# Mutations in a Minibinder Against a Deazaflavin-Dependent Oxidoreductase

## Target and site

The target is a nitroreductase family deazaflavin-dependent oxidoreductase from Chloroflexota; the chain used may be one domain of it.

Target sequence: MGLGRLLGKRFLLLTHTGRKSGQPRQAVVEVADFDPARNTYLVASGFGRSSDWYRNVCATPQVTIQVGNRRMQAVTWPLSPAESGAAMVRYAHRHPSAARALPQLLGYQLDGSDEDFRRVAEQHIPFVAFRVQ

The site combines helices, strands and loops. Leu6, Leu7, Ala98, Leu102, Leu105 and Leu106 give the target's helices a nonpolar face, and its strands add Phe11, Leu12, Leu13, Ala27 and Val28. Charge comes from Arg10, Arg25, Glu30 and Asp52.

The binder is a 66-residue minibinder with three helices and a long C-terminal loop.

Starting sequence: EEKEELLKFFEKVFEKSGKPDSKEYKRFRRALDEVKSIKDLDVAIAKMALALSGLDDFDLDFEIFQ

Co-folded model of the target and the binder:
């Protein structure tokens, strides 16, 4: 028994290619947003641009993702810093308590404004789009 | 009930870990213990997802993630 209907759509199992080994590797990340019209998932790299999965999907954009019971092939599209800032503001409106808690857990101070959420993501928290093929 | 399912899922992920002594897995284990006392489900989900995103050495099957 997995995560159930509600929780299963909040997590994404990413299979990405190790940039050194060339081997498939797995990461589990939060679904930050989903655009059904474009069949596109947004995911944030909370540990930043140096995280292994983030660097790997930037090097090899073709990935496999699973959300709930759907296993899909996707192509990675990294968001610009400005786009990541906008995505963080949207995430904060959908999940205000999580958005306030996560940057503080990583050591970033927030005043709770949209501007501050935007700035923290621009500087430290890149988002990527996984466009389902 | 949703939080209990979340904790069961994360315990399964921990059981599948290959490097239980690494600082990444110790951070994950600490997050798992802390989530037990977190009442806000969105905070619990986000905290666990962040901790999981630091792990890269496990082999999850399709069934466990459903």

All structures and outcomes here are computed, not measured, and whether any design really binds is unknown. Each variant is compared with the baseline, the best design so far, and replaces it only if it scores higher.

## Glu2Phe, Asp42Tyr and Asp59His

In the starting design, binder Asp42 on helix 3 forms a salt bridge with target Arg10 and hydrogen bonds to target His95. Glu2 on helix 1 lies lightly against target Leu6 and Leu7, and Asp59 in the loop grazes target Gln26.

The variant is predicted to be strongly damaging, and the baseline stands. The model finds no dependable placement, so new contacts cannot be read. A likely factor is that Tyr42 has no negative charge to offer Arg10, though the mutations are not separated.

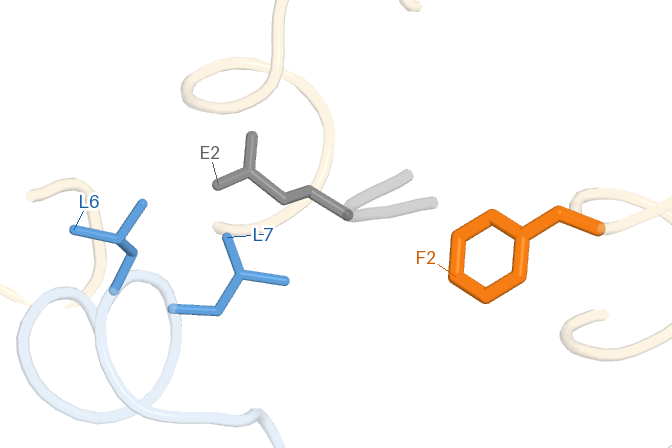
Close-up of Glu2Phe near target Leu6 and Leu7, with the variant laid onto the earlier pose; the old side chain is gray, the new one orange and the target's residues blue. These views use one predicted model apiece and draw its polar contacts as dashes; the discussion ignores those that don't recur across predictions.

## Leu41Val, Phe58Leu and Phe65Leu

Binder Leu41 makes slight contact with target Leu7. In the loop, Phe58 packs against target Gln26, Ala27 and Val28, while Phe65 covers target Phe11, Leu12, Leu13, Val28 and Gln66.

These mutations are predicted to be tolerated: the variant scores about level, and the baseline is unchanged. Leu58 keeps its predecessor's contacts, but Leu65 retains only Gln66 and Val41 has no lasting contact. The backbones of binder Asp56 and Asp59 gain hydrogen bonds to target Arg25 and Gln26, which may offset the lost packing.

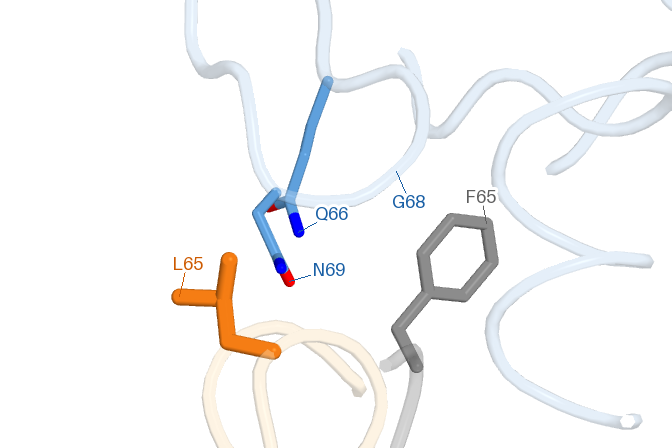
Close-up of Phe65Leu near target Gln66, Gly68 and Asn69, with the old binder laid onto the new pose.

## Lys12Ser, Ala46Tyr and Gln66His

Binder Lys12 lightly touches target Met1. Ala46 on helix 3 packs against target Leu102, and Gln66 at the C-terminus pairs backbone to backbone with target Leu3 while resting on target Asn69.

The predicted effect is strongly negative, so the baseline stays. No reliable pose emerges to show what the new residues touch. Tyr46 is much larger than alanine and may not fit against the target helix, but the other two mutations could also contribute.

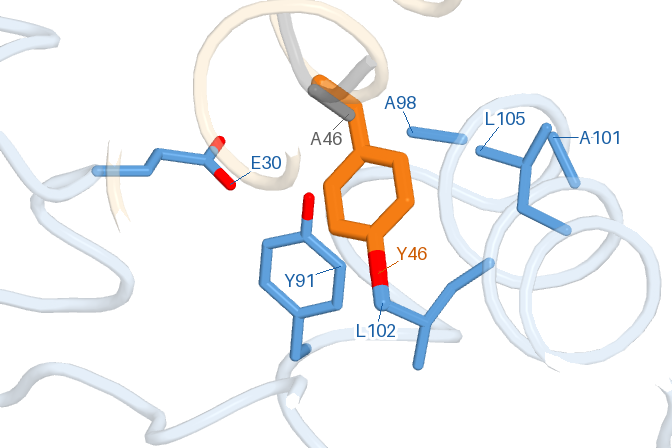
Close-up of Ala46Tyr near target Glu30, Tyr91, Ala98, Ala101, Leu102 and Leu105.

## Asp42Arg, Val43Gly and Gln66Asn

Asp42 again starts with its salt bridge to target Arg10 and hydrogen bond to His95. Its neighbor Val43 packs on target Ser97 and Ala101, and Gln66 has the contacts described above.

The variant scores far below the baseline, which is retained. Its placement is too uncertain for contacts to be assigned. Arg42 would bring positive charge toward the positive Arg10, a plausible source of repulsion; the shares of Gly43 and Asn66 remain unknown.

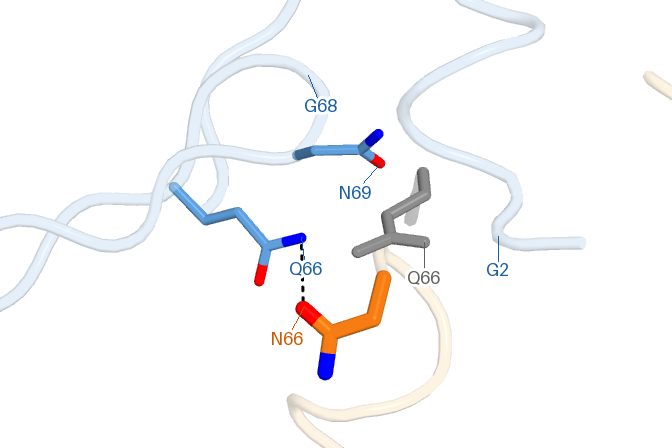
Close-up of Gln66Asn near target Gly2, Gln66, Gly68 and Asn69.

## Glu5Lys, Leu52Met, Leu55Phe and Phe62Trp

Binder Glu5 sits loosely by target Leu3, Gly4 and Leu7. Leu52 packs on target Val28, Leu55 skims Gln26 and Ala27, and Phe62 packs on Gln66, Asn69 and Arg71 with a backbone hydrogen bond to Gln66.

The combination is predicted to be advantageous and becomes the new baseline. Met52 now reaches target Phe11 as well as Val28. Trp62 packs on Leu13 and Gln66 and keeps its backbone bond, giving up Asn69 and Arg71. Lys5 and Phe55 still make only light contacts. Elsewhere, binder Phe9 gains packing on target Phe11, and the Asp56 backbone gains a bond to His16. The added nonpolar surface at 52 and 62 may help, although no single mutation is isolated.

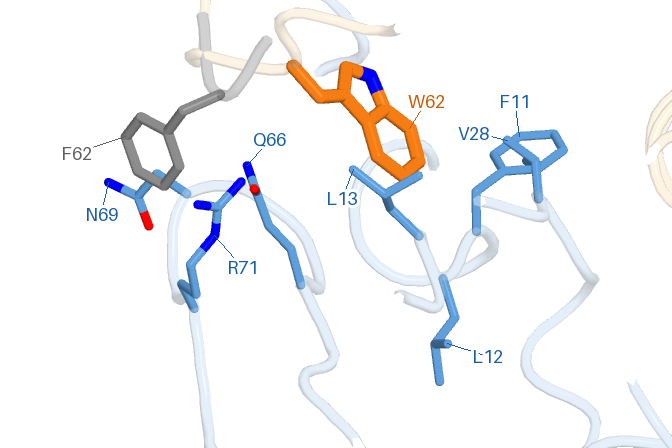
Close-up of Phe62Trp near target Phe11, Leu12, Leu13, Val28, Gln66, Asn69 and Arg71.

## Glu2Met, Ala46Phe, Ala49Val and Asp59Gln

In the new baseline, binder Glu2 packs on target Leu7, Ala46 on Ala98 and Leu102, and Ala49 on Phe11 and Glu30. Asp59 still only grazes Gln26.

The predicted effect is strongly negative; the baseline is kept. Phe46 adds contact with target Leu105 and Val49 with Val29, while Met2 shifts to Leu6 and Gln59 changes little. Yet binder Leu50 loses Leu102, Ser53 loses its backbone pairing with Val28, and the Asp56 backbone loses His16. The larger side chains at 46 and 49 may crowd helix 3 against the target.

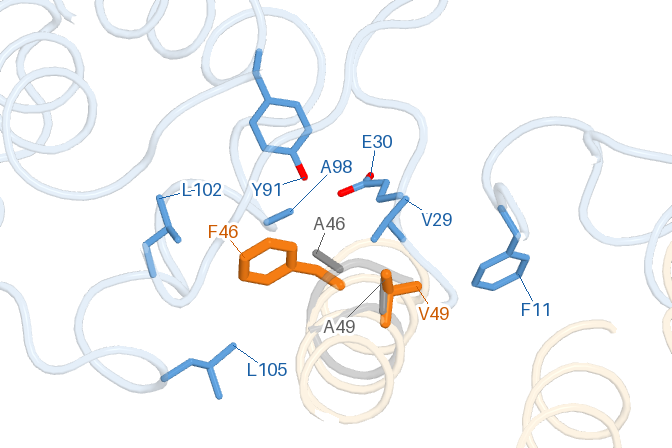
Close-up of Ala46Phe and Ala49Val near target Phe11, Val29, Glu30, Tyr91, Ala98, Leu102 and Leu105.

## Ile45Thr, Asp56Glu and Phe58Ala

Binder Ile45 packs on target Arg10 and Phe11. Asp56 forms a salt bridge with target Arg25 and backbone hydrogen bonds to His16, Arg25 and Gln26, despite lying close to the like-charged Asp52. Phe58 pairs with the Gln26 backbone and packs on Gln26 and Val28.

This variant scores far below the baseline, which does not change. Thr45 keeps its contacts, but Glu56 loses the salt bridge and every backbone bond, remaining beside Asp52. Ala58 barely meets Gln26. Glutamate's extra length may not suit the position filled by Asp56, but the loss at 58 is not separable.

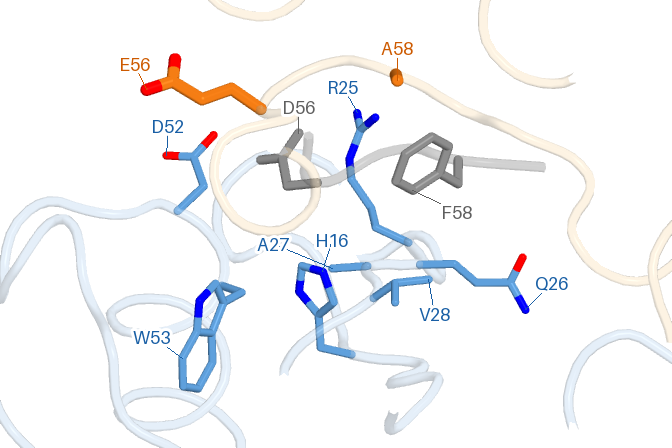
Close-up of Asp56Glu and Phe58Ala near target His16, Arg25, Gln26, Ala27, Val28, Asp52 and Trp53.

## Arg27Gly, Asp42Trp and Ile45Lys

Binder Arg27 on helix 2 packs on target Phe47. Asp42 holds Arg10 and His95, and Ile45 packs on Arg10 and Phe11.

Together the mutations are predicted to be highly damaging, leaving the baseline in place. The model gives no trustworthy pose. Trp42 removes a negative charge near target Arg10 while Lys45 adds a positive one, a poor electrostatic match; losing Arg27 may matter too.

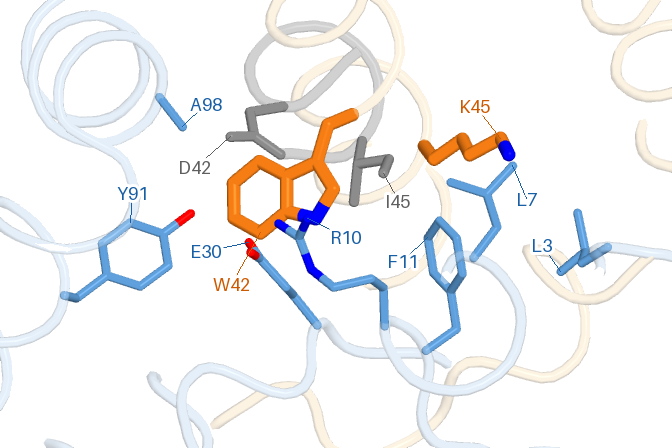
Close-up of Asp42Trp and Ile45Lys near target Leu3, Leu7, Arg10, Phe11, Glu30, Tyr91 and Ala98, with the variant laid onto the earlier pose.

## Ala44Ile, Ala49Gly and Ser53Gly

All three positions lie on helix 3. Binder Ala44 has no lasting target contact, Ala49 packs on target Phe11 and Glu30, and Ser53 pairs backbone to backbone with Val28.

The predicted effect is positive, and the variant becomes the baseline. Gly49 rests only lightly on Phe11, Val28, Val29 and Glu30. Gly53 keeps its pairing and adds a backbone hydrogen bond to target Trp53. Small residues may ease the helix's close approach here. Ile44 still touches nothing steadily, so the contacts do not explain its part.

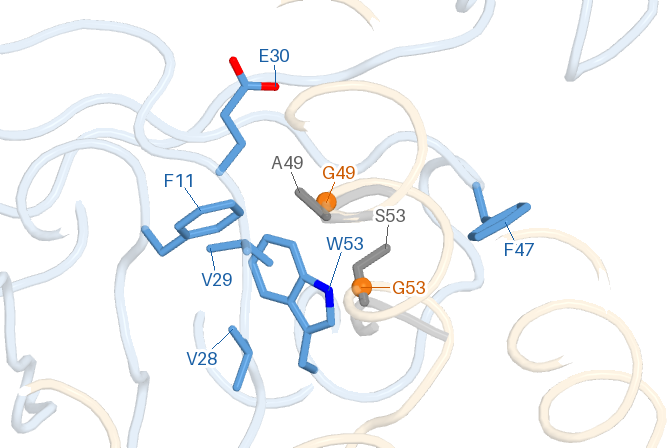
Close-up of Ser53Gly and Ala49Gly near target Phe11, Val28, Val29, Glu30, Phe47 and Trp53.

## Phe9Leu, Met52Ile, Phe55Ile and Asp57Asn

Binder Phe9 packs on target Leu3 and Phe11, Met52 on Phe11 and Val28, and Phe55 lightly on Ala27 and Trp53. Asp57 forms a salt bridge with Arg25 and pairs with the Gln26 backbone.

The set is predicted to be strongly damaging, and the baseline remains. Leu9 touches Leu3 and Leu7 but not Phe11; Ile52 keeps only Val28; Ile55 stays peripheral. Asn57 loses the salt bridge, though its side chain gains a hydrogen bond to the Gln26 backbone. Isoleucine is shorter than methionine, which may explain the lost reach at 52, but not necessarily the whole result.

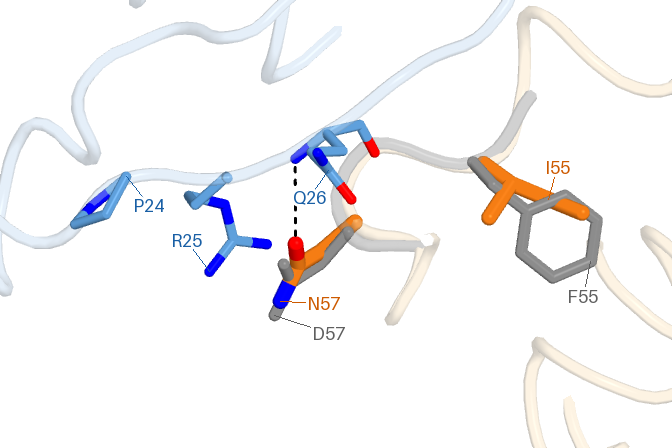
Close-up of Asp57Asn and Phe55Ile near target Pro24, Arg25 and Gln26.

## Leu6Phe, Phe10Arg and Asp57Gly

On helix 1, binder Leu6 packs on target Leu7 and Phe11, and Phe10 on Phe11. Asp57 holds Arg25 and Gln26 as before.

The variant scores far below the baseline, so nothing carries forward. Phe6 retains only target Phe11, binder Arg10 finds no steady partner, and Gly57 merely brushes Arg25 and Gln26. A charged arginine is probably a poor replacement for Phe10 beside nonpolar Phe11, but the loss at 57 is also substantial.

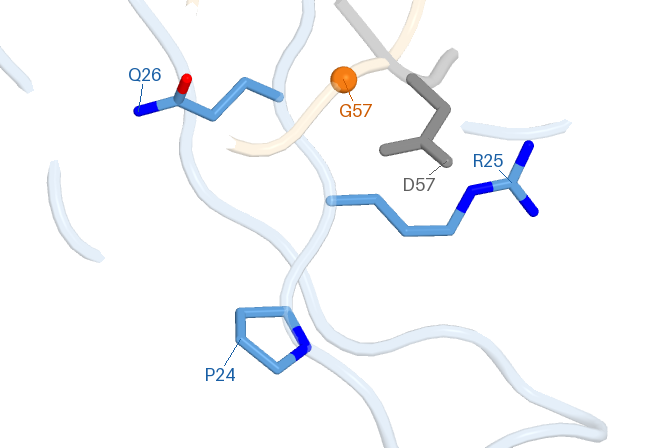
Close-up of Asp57Gly near target Pro24, Arg25 and Gln26.

## Leu6Glu, Leu50Phe, Asp56Ala and Phe65Val

Binder Leu6 packs on target Leu7 and Phe11, and Leu50 on Gly46, Phe47, Leu102 and Leu106. Asp56 has its salt bridge with Arg25, while Phe65 packs on Phe11, Leu12, Leu13 and Val28.

A large negative effect is predicted, and the baseline is retained. Glu6 and Val65 lose steady contact. Phe50 exchanges Leu102 for Leu105, and Ala56 keeps its backbone bond to His16 without the salt bridge. Charged Glu6 is likely unsuited to a nonpolar patch, though it is one of several disruptive changes.

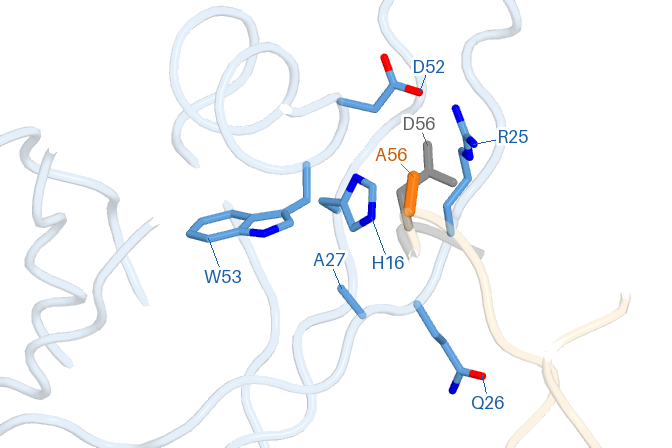
Close-up of Asp56Ala near target His16, Arg25, Gln26, Ala27, Asp52 and Trp53.

## Arg27Trp, Asp42Thr and Asp57Tyr

Here binder Arg27 packs on target Phe47, Asp42 bridges to Arg10 and bonds to His95, and Asp57 bridges to Arg25 and pairs with Gln26.

The mutations are predicted to be severely damaging; the baseline is unaltered. Again, no pose is firm enough to interpret. Thr42 is polar but uncharged, so it cannot replace the salt bridge to Arg10. The effects of Trp27 and Tyr57 cannot be disentangled from that loss.

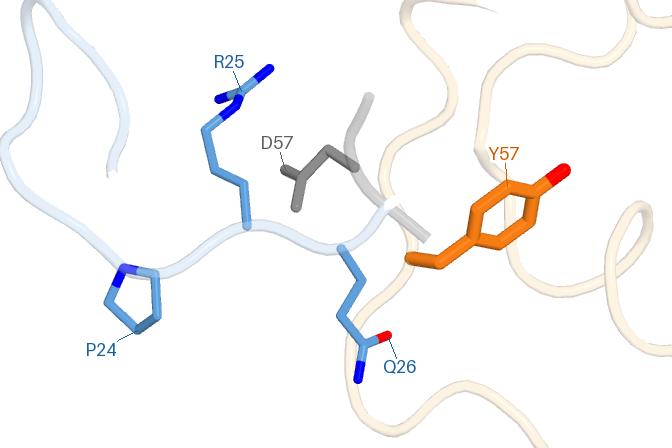
Close-up of Asp57Tyr near target Pro24, Arg25 and Gln26, with the variant laid onto the earlier pose.

## Leu6Trp, Asp57Tyr and Phe65Trp

Binder Leu6 starts on target Leu7 and Phe11, Asp57 on Arg25 and Gln26, and Phe65 on Phe11, Leu12, Leu13 and Val28.

The variant scores plainly below the baseline, which stays. Trp6 adds contact with target Arg10. Trp65 trades Val28 for Gln66 and gains backbone pairing with Gly4. Tyr57, however, only skims Arg25 and Gln26, and the Asp56 backbone loses His16. Bulky Tyr57 may disturb this loop enough to outweigh the aromatic gains.

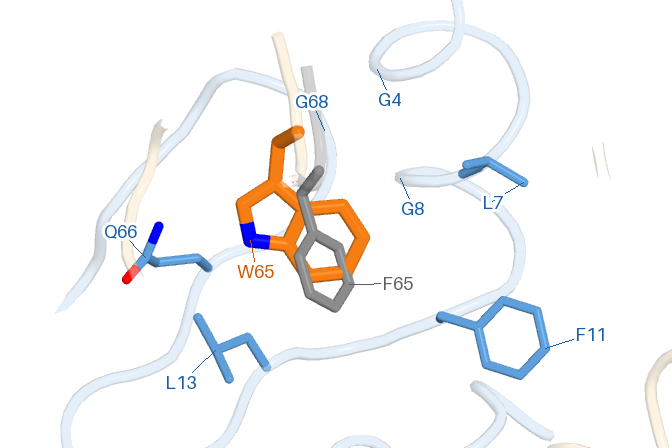
Close-up of Phe65Trp near target Gly4, Leu7, Gly8, Phe11, Leu13, Gln66 and Gly68.

## Arg27Pro, Asp57Tyr, Phe58Asp and Phe65Tyr

Binder Arg27 packs on target Phe47, and Asp57 engages Arg25 and Gln26. Phe58 pairs with Gln26 and packs on Gln26, Ala27 and Val28; Phe65 covers Phe11, Leu12, Leu13 and Val28.

The predicted effect is strongly negative, with no change of baseline. Pro27 loses contact. Tyr57 keeps its pairing and packs on Gln26, Ala27 and Val28. Asp58 forms a salt bridge with Arg25, but Asp56 loses its own. Tyr65 packs only on Leu13, with a side-chain hydrogen bond to that residue's backbone. Placing charge at 58, beside nonpolar Ala27 and Val28, may be unfavorable.

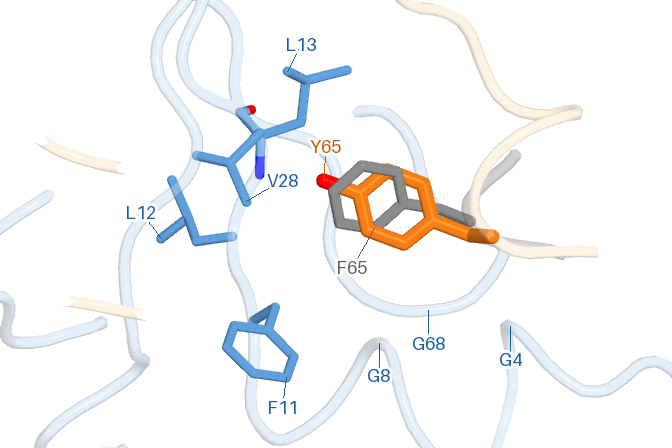
Close-up of Phe65Tyr near target Gly4, Gly8, Phe11, Leu12, Leu13, Val28 and Gly68.

## Phe9Leu, Ala31Phe, Lys47Ile and Asp57Asn

Binder Phe9 packs on target Leu3 and Phe11, and Lys47 on Leu105. Ala31 on helix 2 has no steady contact, and Asp57 has its salt bridge with Arg25 and pairing with Gln26.

This combination is predicted to be advantageous and sets a new baseline. Leu9 keeps Leu3, Phe31 reaches Leu105, and Ile47 packs on Leu102 and Leu105. Asn57 loses the salt bridge but retains its packing and pairing, adding a side-chain hydrogen bond to the Gln26 backbone. More nonpolar surface near Leu105 is a plausible benefit. Leu9 and Asn57 also occur in an earlier damaging set, so their effects may depend on context.

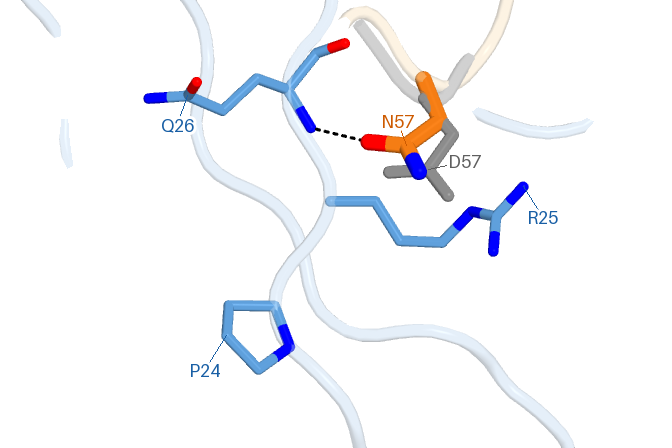
Close-up of Asp57Asn near target Pro24, Arg25 and Gln26.

## Phe58Ile, Leu60Val and Phe65Leu

In this baseline, binder Phe58 pairs with the target Gln26 backbone, Leu60 lightly touches Gln26 and Val28, and Phe65 packs on Leu7, Phe11 and Val28.

The variant scores above the baseline and replaces it. Ile58 keeps the pairing and adds packing on Ala27; Val60 remains a light contact, now with Leu13 and Val28. Leu65 keeps Phe11 and Val28 but loses Leu7. Binder Asn57 and Gln66 each lose a backbone pairing, while Lys5 gains packing on Leu3. Compact aliphatic side chains may suit this nonpolar strand surface.

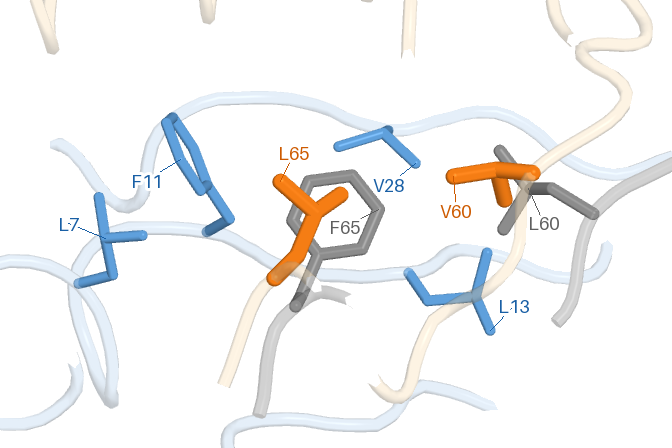
Close-up of Phe65Leu and Leu60Val near target Leu7, Phe11, Leu13 and Val28.

## Leu9Lys, Phe31Trp, Ala46Tyr and Ile47Met

Binder Leu9 packs on target Leu3, Phe31 on Phe47 and Leu105, Ala46 on Leu102, and Ile47 on Leu102 and Leu105.

The set is predicted to be strongly damaging, and the baseline holds. Lys9 moves to Leu7, Trp31 loses Phe47, and Met47 keeps both leucines. Tyr46 spreads over Glu30, Tyr91, Ala98 and Leu102, yet binder Ile45 loses Leu6 and the backbones of Gly53 and Asp56 lose Trp53 and His16. The bulk of Tyr46 may shift the helix, though its role is not isolated.

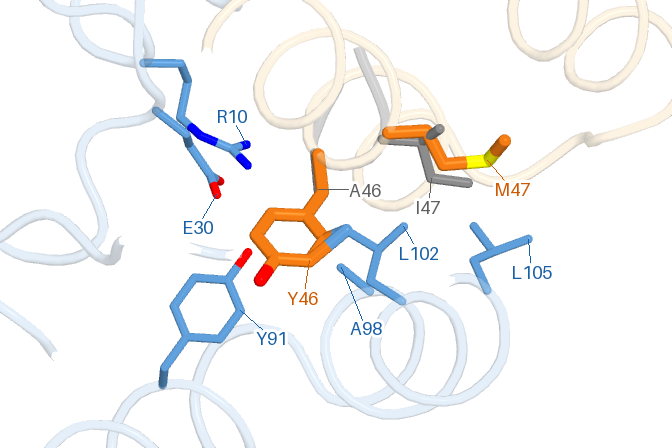
Close-up of Ala46Tyr and Ile47Met near target Arg10, Glu30, Tyr91, Ala98, Leu102 and Leu105.

## Final design

The best design is the variant carrying Phe58Ile, Leu60Val and Phe65Leu on top of the earlier accepted mutations. It is predicted to score far above the starting design, with a confidently modelled interface.

Final sequence: EEKEKLLKLFEKVFEKSGKPDSKEYKRFRRFLDEVKSIKDLDVIIAIMGLAMGGFDNIDVDWEILQ

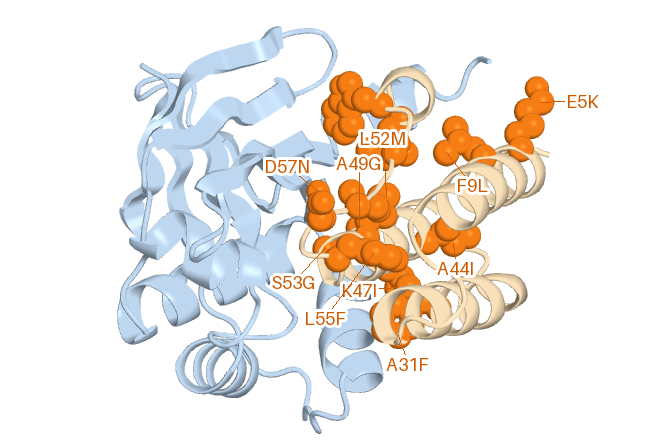
The whole final complex, with the target pale blue, the binder pale orange and the side chains that differ from the start shown as orange spheres.

## What this target wants from a binder

The predictions favor a nonpolar helix 3 framed by a few specific polar contacts. Because every variant combines mutations, these lessons are inferences rather than isolated effects.

Aspartate at binder position 42 has the most consistent support: it meets target Arg10 and His95, and every variant replacing it scores far lower. Asp56 similarly serves Arg25, and neither glutamate nor alanine appears in a successful variant. At 57, asparagine can work in the right context, whereas the sets containing glycine or tyrosine all score lower.

Along helix 3, the predictions favor isoleucine at 45 and 47, leucine at 50 and methionine at 52, facing the target's nonpolar helices and Phe11. Position 46 is best kept as alanine, since all sets with phenylalanine or tyrosine there fail to improve. Glycine is accepted at 49 and 53, where the helix runs close to the strands.

On helix 1, leucine at 6 and phenylalanine at 10 suit the area around target Leu7 and Phe11. On helix 2, Arg27 is best retained and phenylalanine at 31 is favored. In the loop, tryptophan at 62, isoleucine at 58 and leucine at 65 suit the nonpolar strands; alanine or aspartate at 58, and valine, tryptophan or tyrosine at 65, appear only in lower-scoring sets.

The main things to avoid are losing the negative charge opposite Arg10, placing charge on the nonpolar patches, and adding bulk where helix 3 sits close. Extra contacts alone are not a reliable guide: several variants gain them and still score lower.